# Single mutations in a minibinder against a metallo-beta-lactamase domain protein

The starting design was a 66-residue minibinder, built from beta strands and a C-terminal helix, set against a bacterial metallo-beta-lactamase domain-containing protein. All structures here were predicted, and the binding outcomes were computed from their interfaces rather than measured.

Target sequence: MEQNWKKRFPGLAPDHLSIAHALEEKCFELEGHEFRVIDLGHTDTDDTTGLYVPSLDLMIAGDAVYNETHPFLVETDKMGRQRWLAALDRIAVLAPKDVIVGHGPLEPDNRSDHIEATRKYILDFDRIDSQTCSAREMYDQMLELYPRRINPGSLWGSAVNAKGGG

Starting design: MELLAKPNKHYEDEDGNDKTLSIKVFLDGDTIILAVEVSDDDGNDSYAVRLKTFEEFRKASKRYFR

Folding the sequences together gives this model.
Amino acid sequence: MEQNWKKRFPGLAPDHLSIAHALEEKCFELEGHEFRVIDLGHTDTDDTTGLYVPSLDLMIAGDAVYNETHPFLVETDKMGRQRWLAALDRIAVLAPKDVIVGHGPLEPDNRSDHIEATRKYILDFDRIDSQTCSAREMYDQMLELYPRRINPGSLWGSAVNAKGGG
Amino acid sequence: MELLAKPNKHYEDEDGNDKTLSIKVFLDGDTIILAVEVSDDDGNDSYAVRLKTFEEFRKASKRYFR
Repeated sequence: MEQNWKKRFPGLAPDHLSIAHALEEKCFELEGHEFRVIDLGHTDTDDTTGLYVPSLDLMIAGDAVYNETHPFLVETDKMGRQRWLAALDRIAVLAPKDVIVGHGPLEPDNRSDHIEATRKYILDFDRIDSQTCSAREMYDQMLELYPRRINPGSLWGSAVNAKGGG
Repeated sequence: MELLAKPNKHYEDEDGNDKTLSIKVFLDGDTIILAVEVSDDDGNDSYAVRLKTFEEFRKASKRYFR
């Protein structure tokens, strides 16, 4: 086995990619199969990119889509959450059969319903933020809606951030 | 050399270790490189494999995300 510490930047490319460096033109092929690099923008953090592979009907969504964990909203504001929702719409328009999420346990079927589940969570988060005065109230109400999602510490941090650090 | 994309998946393995899987797309001159990398959260035990064929990519996408 090769030493893993040297493997961060291996080299080679087809010519389609130099044109695709513009965000709207990013695609390349491997053995005739198209790969589309999709800029999803800021979601839970900066620089979220996805990779869509039409011949497999597969979306590798990165941090834009969650399964089973509380989405990390600590770095978002209301406008950022709206941009995240728009990124989810762009993924949904592709209608991928399989979605590999950026956070969550390994699962054998890579279900596409995670896109709508992530969207719904963000919408509920914004609604409950508007209806509560404290991080504790927000946290408790979100847990009531999502009692089985894992890592409620992420929810606590997100609620504290939404209330301005309280 | 330029990193164009690294869609990441953060997960807990069967032993309880936090791992990050990424599929990295690099441009080096006119050359695209696809690689899959698995690392722990601090990056000390990383492993990376270049994907040279579509079948290798297809298998990696199923194996490492299952």

The binder's second strand lay along a target loop, where binder Lys9 and His10 hydrogen bonded to the backbone around Gly102 and Gly104, and binder Tyr11 rested on Leu106. Binder Val25, Ile32 and Leu34 gathered around target Phe28. From the helix, Phe54, Phe57 and Phe65 covered a largely hydrophobic surface that included the target's Phe35, Val53, Leu56, Ile60 and Ile100.

## Alanine 35 to leucine

Relative to the running best, at this point the starting design, alanine 35 to leucine made the predicted interaction weaker. Neither side chain at this fourth-strand position kept steady contact with the target. The pose shifted, however, and binder Lys9 lost its hydrogen bond to the backbone of target Gly104, while binder Phe54 left target Leu30. The extra bulk may have acted indirectly, through the binder's own packing.

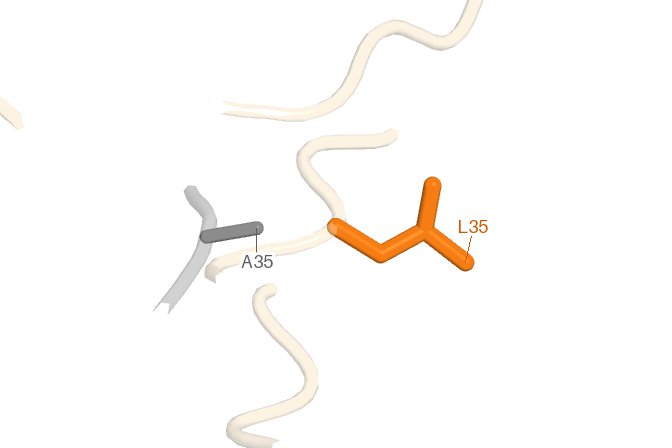
Alanine 35 to leucine, with the old binder laid onto the new pose and no target residue close enough to draw; close-ups show the old side chain in gray, the new in orange and target residues in blue. Only one of the repeated predictions is pictured each time, with dashes for its possible hydrogen bonds; only those that persist from model to model count as bonds in the text.

## Isoleucine 32 to leucine

Introducing isoleucine 32 to leucine lowered the binder's predicted affinity. Both residues packed against target Phe28 from the fourth strand, so the contacts do not explain the decline, although the pose moved. Isoleucine branches at its beta carbon and generally suits strands better than leucine, which may have mattered here.

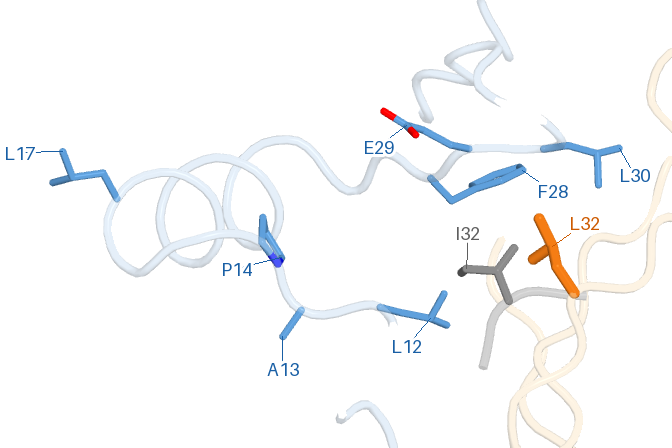
Isoleucine 32 to leucine, among target residues including Leu17, Phe28, Glu29 and Leu30.

## Histidine 10 to serine

Histidine 10 to serine left the modelled hold on the target far looser than that of the running best. The histidine had packed on target His103 and paired its backbone with Gly102 and Gly104. Serine kept only the Gly104 pairing. As the pose shifted, binder Ala5 left target Val37 and binder Val25 and Leu34 left Phe28, while new contacts formed, including binder Leu27 with Phe28 and Ile32 with Phe35. A ring lying against His103 probably helped seat the second strand, and serine was too small to substitute.

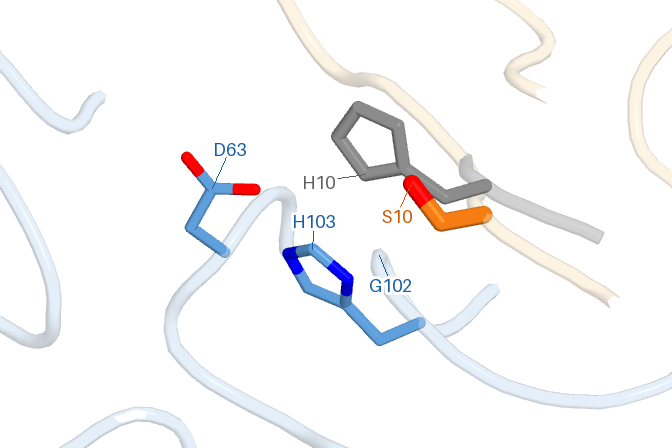
Histidine 10 to serine, beside target Asp63, Gly102 and His103.

## Tyrosine 47 to serine

Given tyrosine 47 to serine, the model expected essentially unaltered binding. This fifth-strand position had no steady target contact with either residue. The pose shifted and binder Val25 reached target Leu51, but to no clear benefit, and the starting design remained the running best.

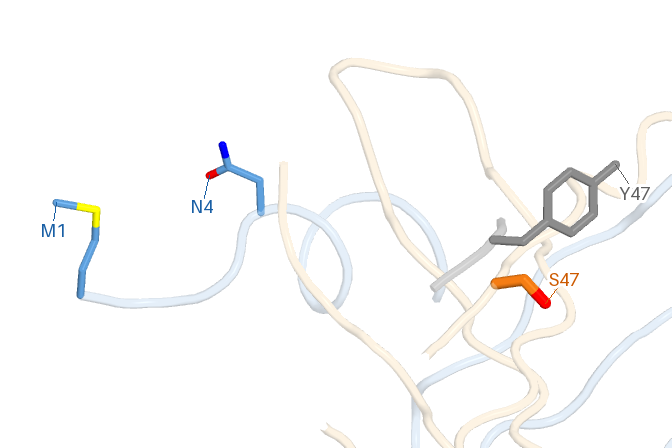
Tyrosine 47 to serine, with target Met1 and Asn4.

## Threonine 31 to isoleucine

Threonine 31 to isoleucine made the computed interaction weaker than in the running best. The threonine, on the fourth strand, had only grazed target Leu12, and isoleucine found no lasting contact. The added hydrophobic surface thus gained no partner, and in the shifted pose binder Lys9 lost its hydrogen bond to the backbone of target Gly104.

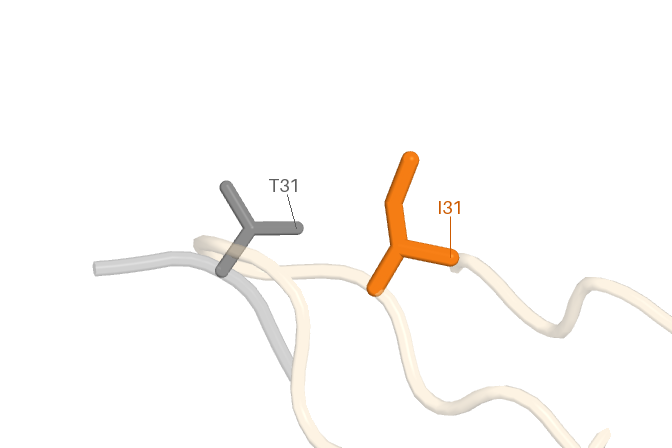
Threonine 31 to isoleucine, with the old binder laid onto the new pose and no target residue within drawing range.

## Phenylalanine 26 to serine

Introducing phenylalanine 26 to serine raised the predicted affinity, and this mutant became the running best. The phenylalanine, on the third strand, had merely brushed target Leu12, and serine made no steady contact. The pose shifted, bringing binder Leu4 against target Phe28 and Leu51, with a hydrogen bond from its backbone to Thr49. In exchange, binder Ala5 left Val37, and the hydrogen bonds from binder Lys9 to Gly104 and His10 to Gly102 were lost.

The gain probably came from this better seating of the first strand, though the contacts do not show how removing the ring brought it about. Ser26 was carried into all later mutants.

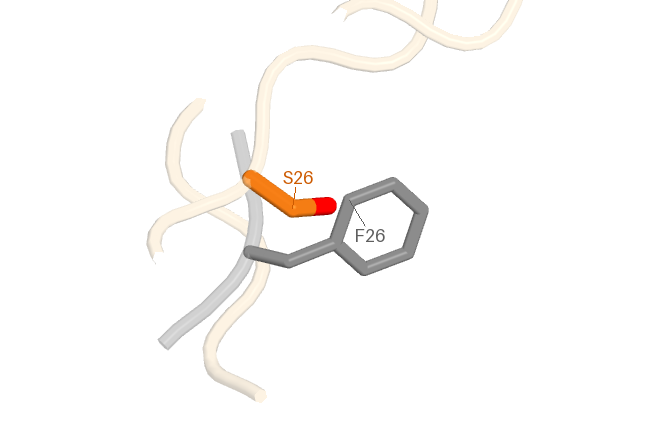
Phenylalanine 26 to serine, with the old binder laid onto the new pose and no target residue near enough to show.

## Isoleucine 32 to proline

Isoleucine 32 to proline loosened the predicted hold relative to the new running best. Isoleucine now packed on both Phe28 and Phe35 of the target, whereas proline reached only Phe28. The pose shifted and regained some of the starting contacts, but binder Leu4 lost target Thr49 and Leu51, and binder Ala5 lost Ile60. Proline lacks a backbone amide hydrogen and fits poorly in strands. Together with the leucine mutant, this suggested that the position needed isoleucine's particular shape and strand preference.

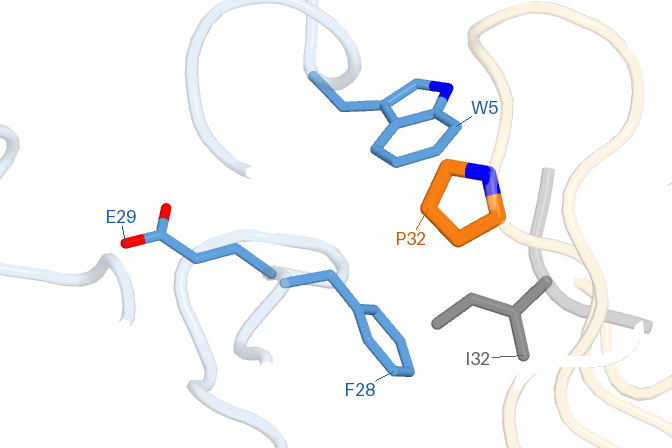
Isoleucine 32 to proline, with the old binder laid onto the new pose, near target Trp5, Phe28 and Glu29.

## Leucine 4 to valine

With leucine 4 to valine, the model expected greatly diminished binding. From the first strand, leucine had packed on target Phe28, Val37 and Leu51 and made a backbone hydrogen bond to Thr49. Valine retained only Val37. Losses spread to binder Ala5 at target Ile60, Lys9 at Leu106 and Arg66 at Leu58. Valine is hydrophobic but shorter, so reach into this patch appeared essential to anchoring the strand.

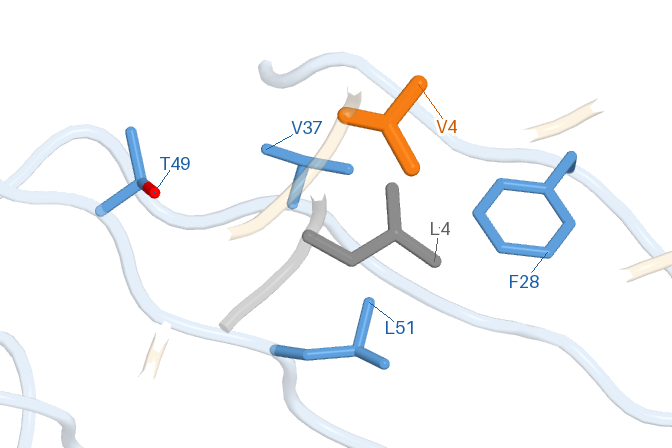
Leucine 4 to valine, among target Phe28, Val37, Thr49 and Leu51.

## Arginine 66 to phenylalanine

Relative to the running best, arginine 66 to phenylalanine made the predicted interaction stronger. The arginine, at the binder's C-terminus just past the helix, had formed a salt bridge with target Asp98, hydrogen bonded to the backbone of Leu56 and packed on Leu58. Phenylalanine gave up the polar interactions and packed on Leu58 and Asp98. Exposed salt bridges often contribute little because water competes for both charges, and a broad ring covering Leu58 was plausibly worth more. This mutant, carrying Ser26 and Phe66, became the running best.

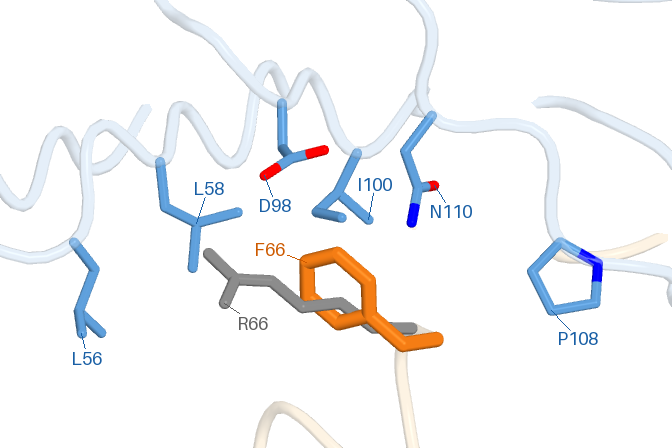
Arginine 66 to phenylalanine, with target residues including Leu56, Leu58, Asp98 and Ile100.

## Histidine 10 to aspartate

Introducing histidine 10 to aspartate lowered the computed affinity. In the running best, the histidine both packed on and hydrogen bonded to target His103. Aspartate did neither, keeping just the backbone pairing with Gly104. As with serine, a short polar side chain seemed unable to replace the ring, even one carrying a charge.

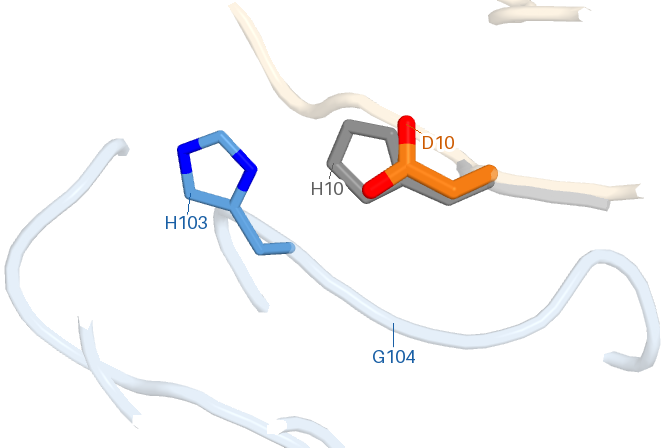
Histidine 10 to aspartate, next to target His103 and Gly104.

## Aspartate 30 to asparagine

Aspartate 30 to asparagine left the modelled hold about as it was. Both versions of this binder loop residue made only glancing contact with target Leu30, so the charge apparently mattered little. The mutation was not kept.

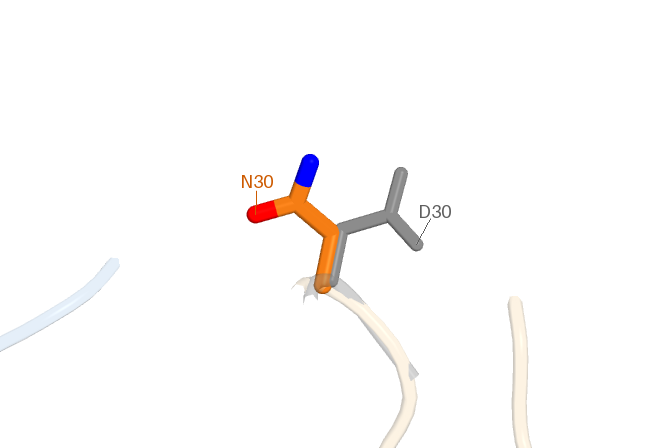
Aspartate 30 to asparagine, with no target residue close enough to appear.

## Phenylalanine 66 to valine

Given phenylalanine 66 to valine, the model expected diminished binding. Where the ring had packed on target Leu58 and Asp98, valine only skimmed Leu58, Ile100, Pro108 and Asn110. A new contact between binder Lys9 and target Pro105 did not compensate. Across arginine, phenylalanine and valine, the site appeared to favor a side chain that was both large and nonpolar.

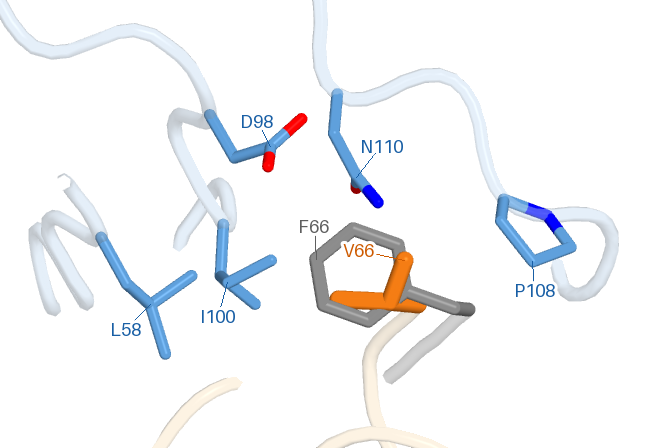
Phenylalanine 66 to valine, with target Leu58, Asp98, Ile100, Pro108 and Asn110.

## Phenylalanine 65 to tryptophan

Phenylalanine 65 to tryptophan made the predicted interaction neither clearly stronger nor weaker. At the end of the helix, either ring packed on target Ile60 and Ile100 while the backbone hydrogen bonded to Asn110. Binder Lys9 also picked up target Pro105. There was evidently room for the larger ring but little for it to add, and Phe65 stayed.

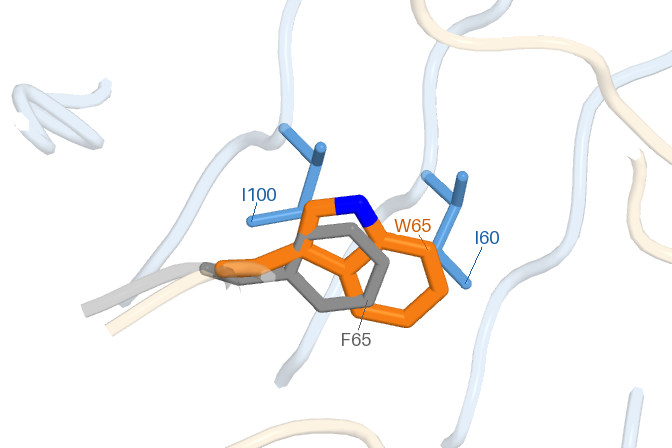
Phenylalanine 65 to tryptophan, against target Ile60 and Ile100.

## Valine 38 to isoleucine

Introducing valine 38 to isoleucine kept the predicted affinity about level with the running best. Neither residue steadily touched the target, and both are beta-branched and well suited to the fourth strand. Val38 was retained.

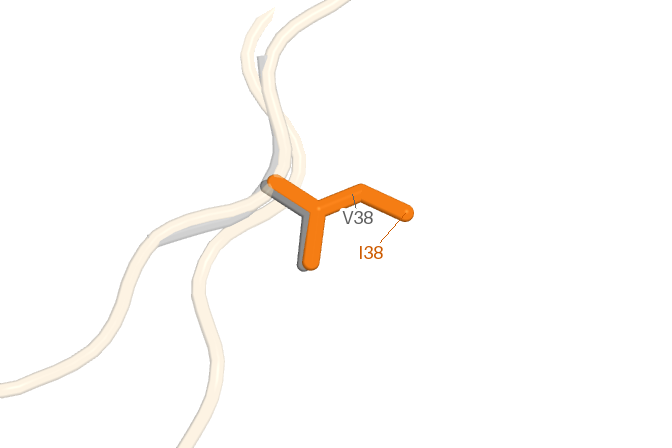
Valine 38 to isoleucine, with no target residue near enough to draw.

## Tyrosine 11 to phenylalanine

Tyrosine 11 to phenylalanine left the computed hold much the same. Both rings packed on target Leu106 from the second strand, which suggested that the hydroxyl contributed little. The running best kept its tyrosine.

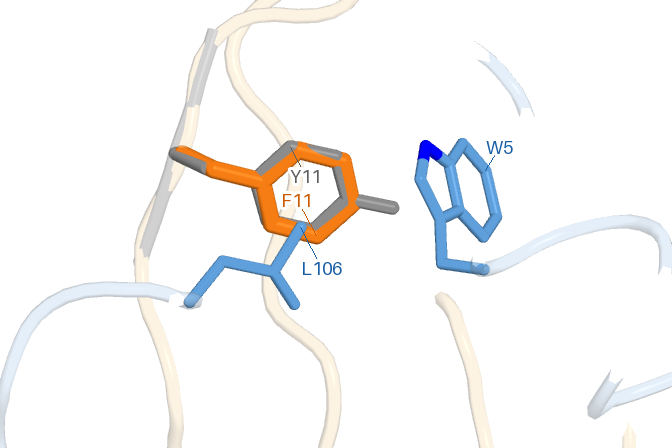
Tyrosine 11 to phenylalanine, with the old binder laid onto the new pose, near target Trp5 and Leu106.

## Lysine 6 to leucine

With lysine 6 to leucine, the model expected diminished binding. The lysine, in the loop after the first strand, had lightly touched target Asp63 and Gly102. Leucine packed on Ile60 and Gly102, and neighboring contacts rearranged. Binder Leu3 took over target Phe28 from Leu4, which now packed on Thr49 but lost its backbone hydrogen bond there. Binder Pro7 gained Gly102, and Ala5 lost Ile60. The new packing seems to have cost more than it returned by unsettling the Leu4 anchor.

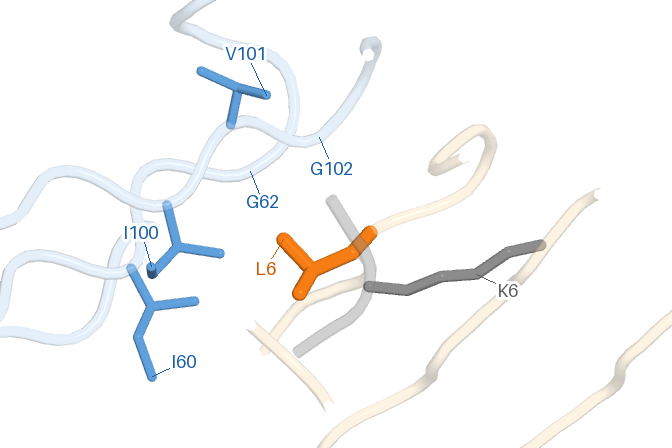
Lysine 6 to leucine, with target Ile60, Gly62, Ile100, Val101 and Gly102.

## Histidine 10 to tyrosine

Relative to the running best, histidine 10 to tyrosine made the predicted interaction neither appreciably stronger nor weaker. Tyrosine preserved the packing and hydrogen bond with target His103 and the backbone pairing with Gly104, and extended that pairing to Leu106. Set beside serine and aspartate, it supported the inference that this position needed an aromatic ring able to hydrogen bond. The mutation was not carried forward.

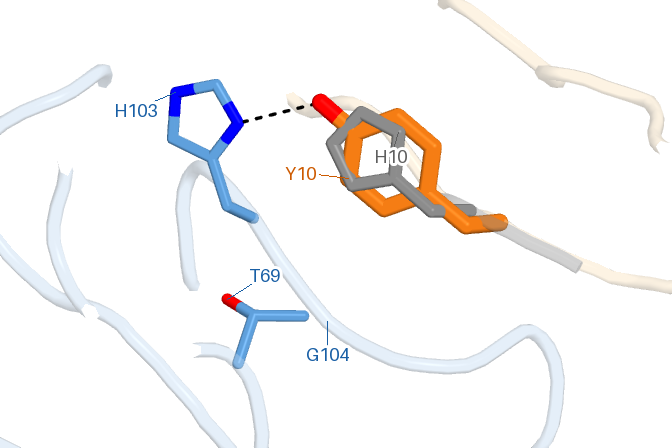
Histidine 10 to tyrosine, beside target Thr69, His103 and Gly104.

## The final design

The best design overall combined phenylalanine 26 to serine with arginine 66 to phenylalanine. It was predicted to bind far better than the start, and its interface was modelled with confidence.

Final design: MELLAKPNKHYEDEDGNDKTLSIKVSLDGDTIILAVEVSDDDGNDSYAVRLKTFEEFRKASKRYFF

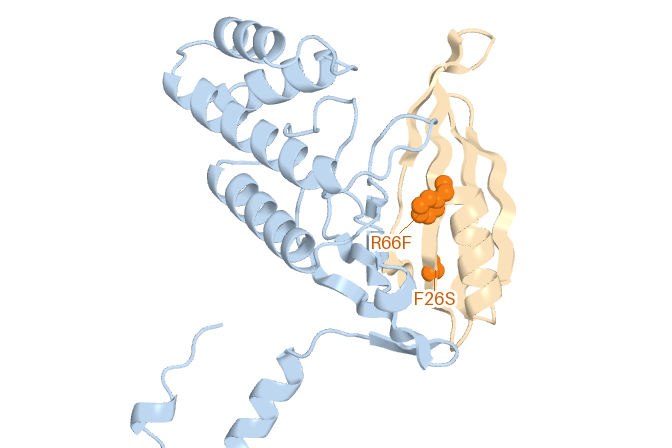
The whole final complex, with the target in pale blue, the binder in pale orange and the side chains that differ from the start as orange spheres.

## What this target wants from a binder

The predictions favored well-fitted hydrophobic packing on the target's strands. At binder position 4 that meant a side chain with leucine's reach, lying on target Phe28 and Leu51 with its backbone bonded to Thr49. At position 32 it meant isoleucine against Phe28 and Phe35. The C-terminus favored aromatics: phenylalanine or tryptophan at 65 over Ile60 and Ile100, and phenylalanine at 66 over Leu58, even at the cost of a salt bridge. Binder Phe54 and Phe57 covered target Phe35 and Leu56, though they were never mutated.

Along the target loop from Gly102 to Leu106, the models favored backbone pairing with binder Asn8 and His10, supported by rings: histidine or tyrosine at position 10 against His103, and tyrosine or phenylalanine at 11 against Leu106.

The predictions disfavored short side chains at binder positions 4, 10 and 66, leucine or proline at 32, and added hydrophobic bulk at 6, 31 and 35. They also preferred serine to phenylalanine at 26. Several of these positions hardly touched the target yet moved the pose, so any mutation is best judged by what it does to the whole interface.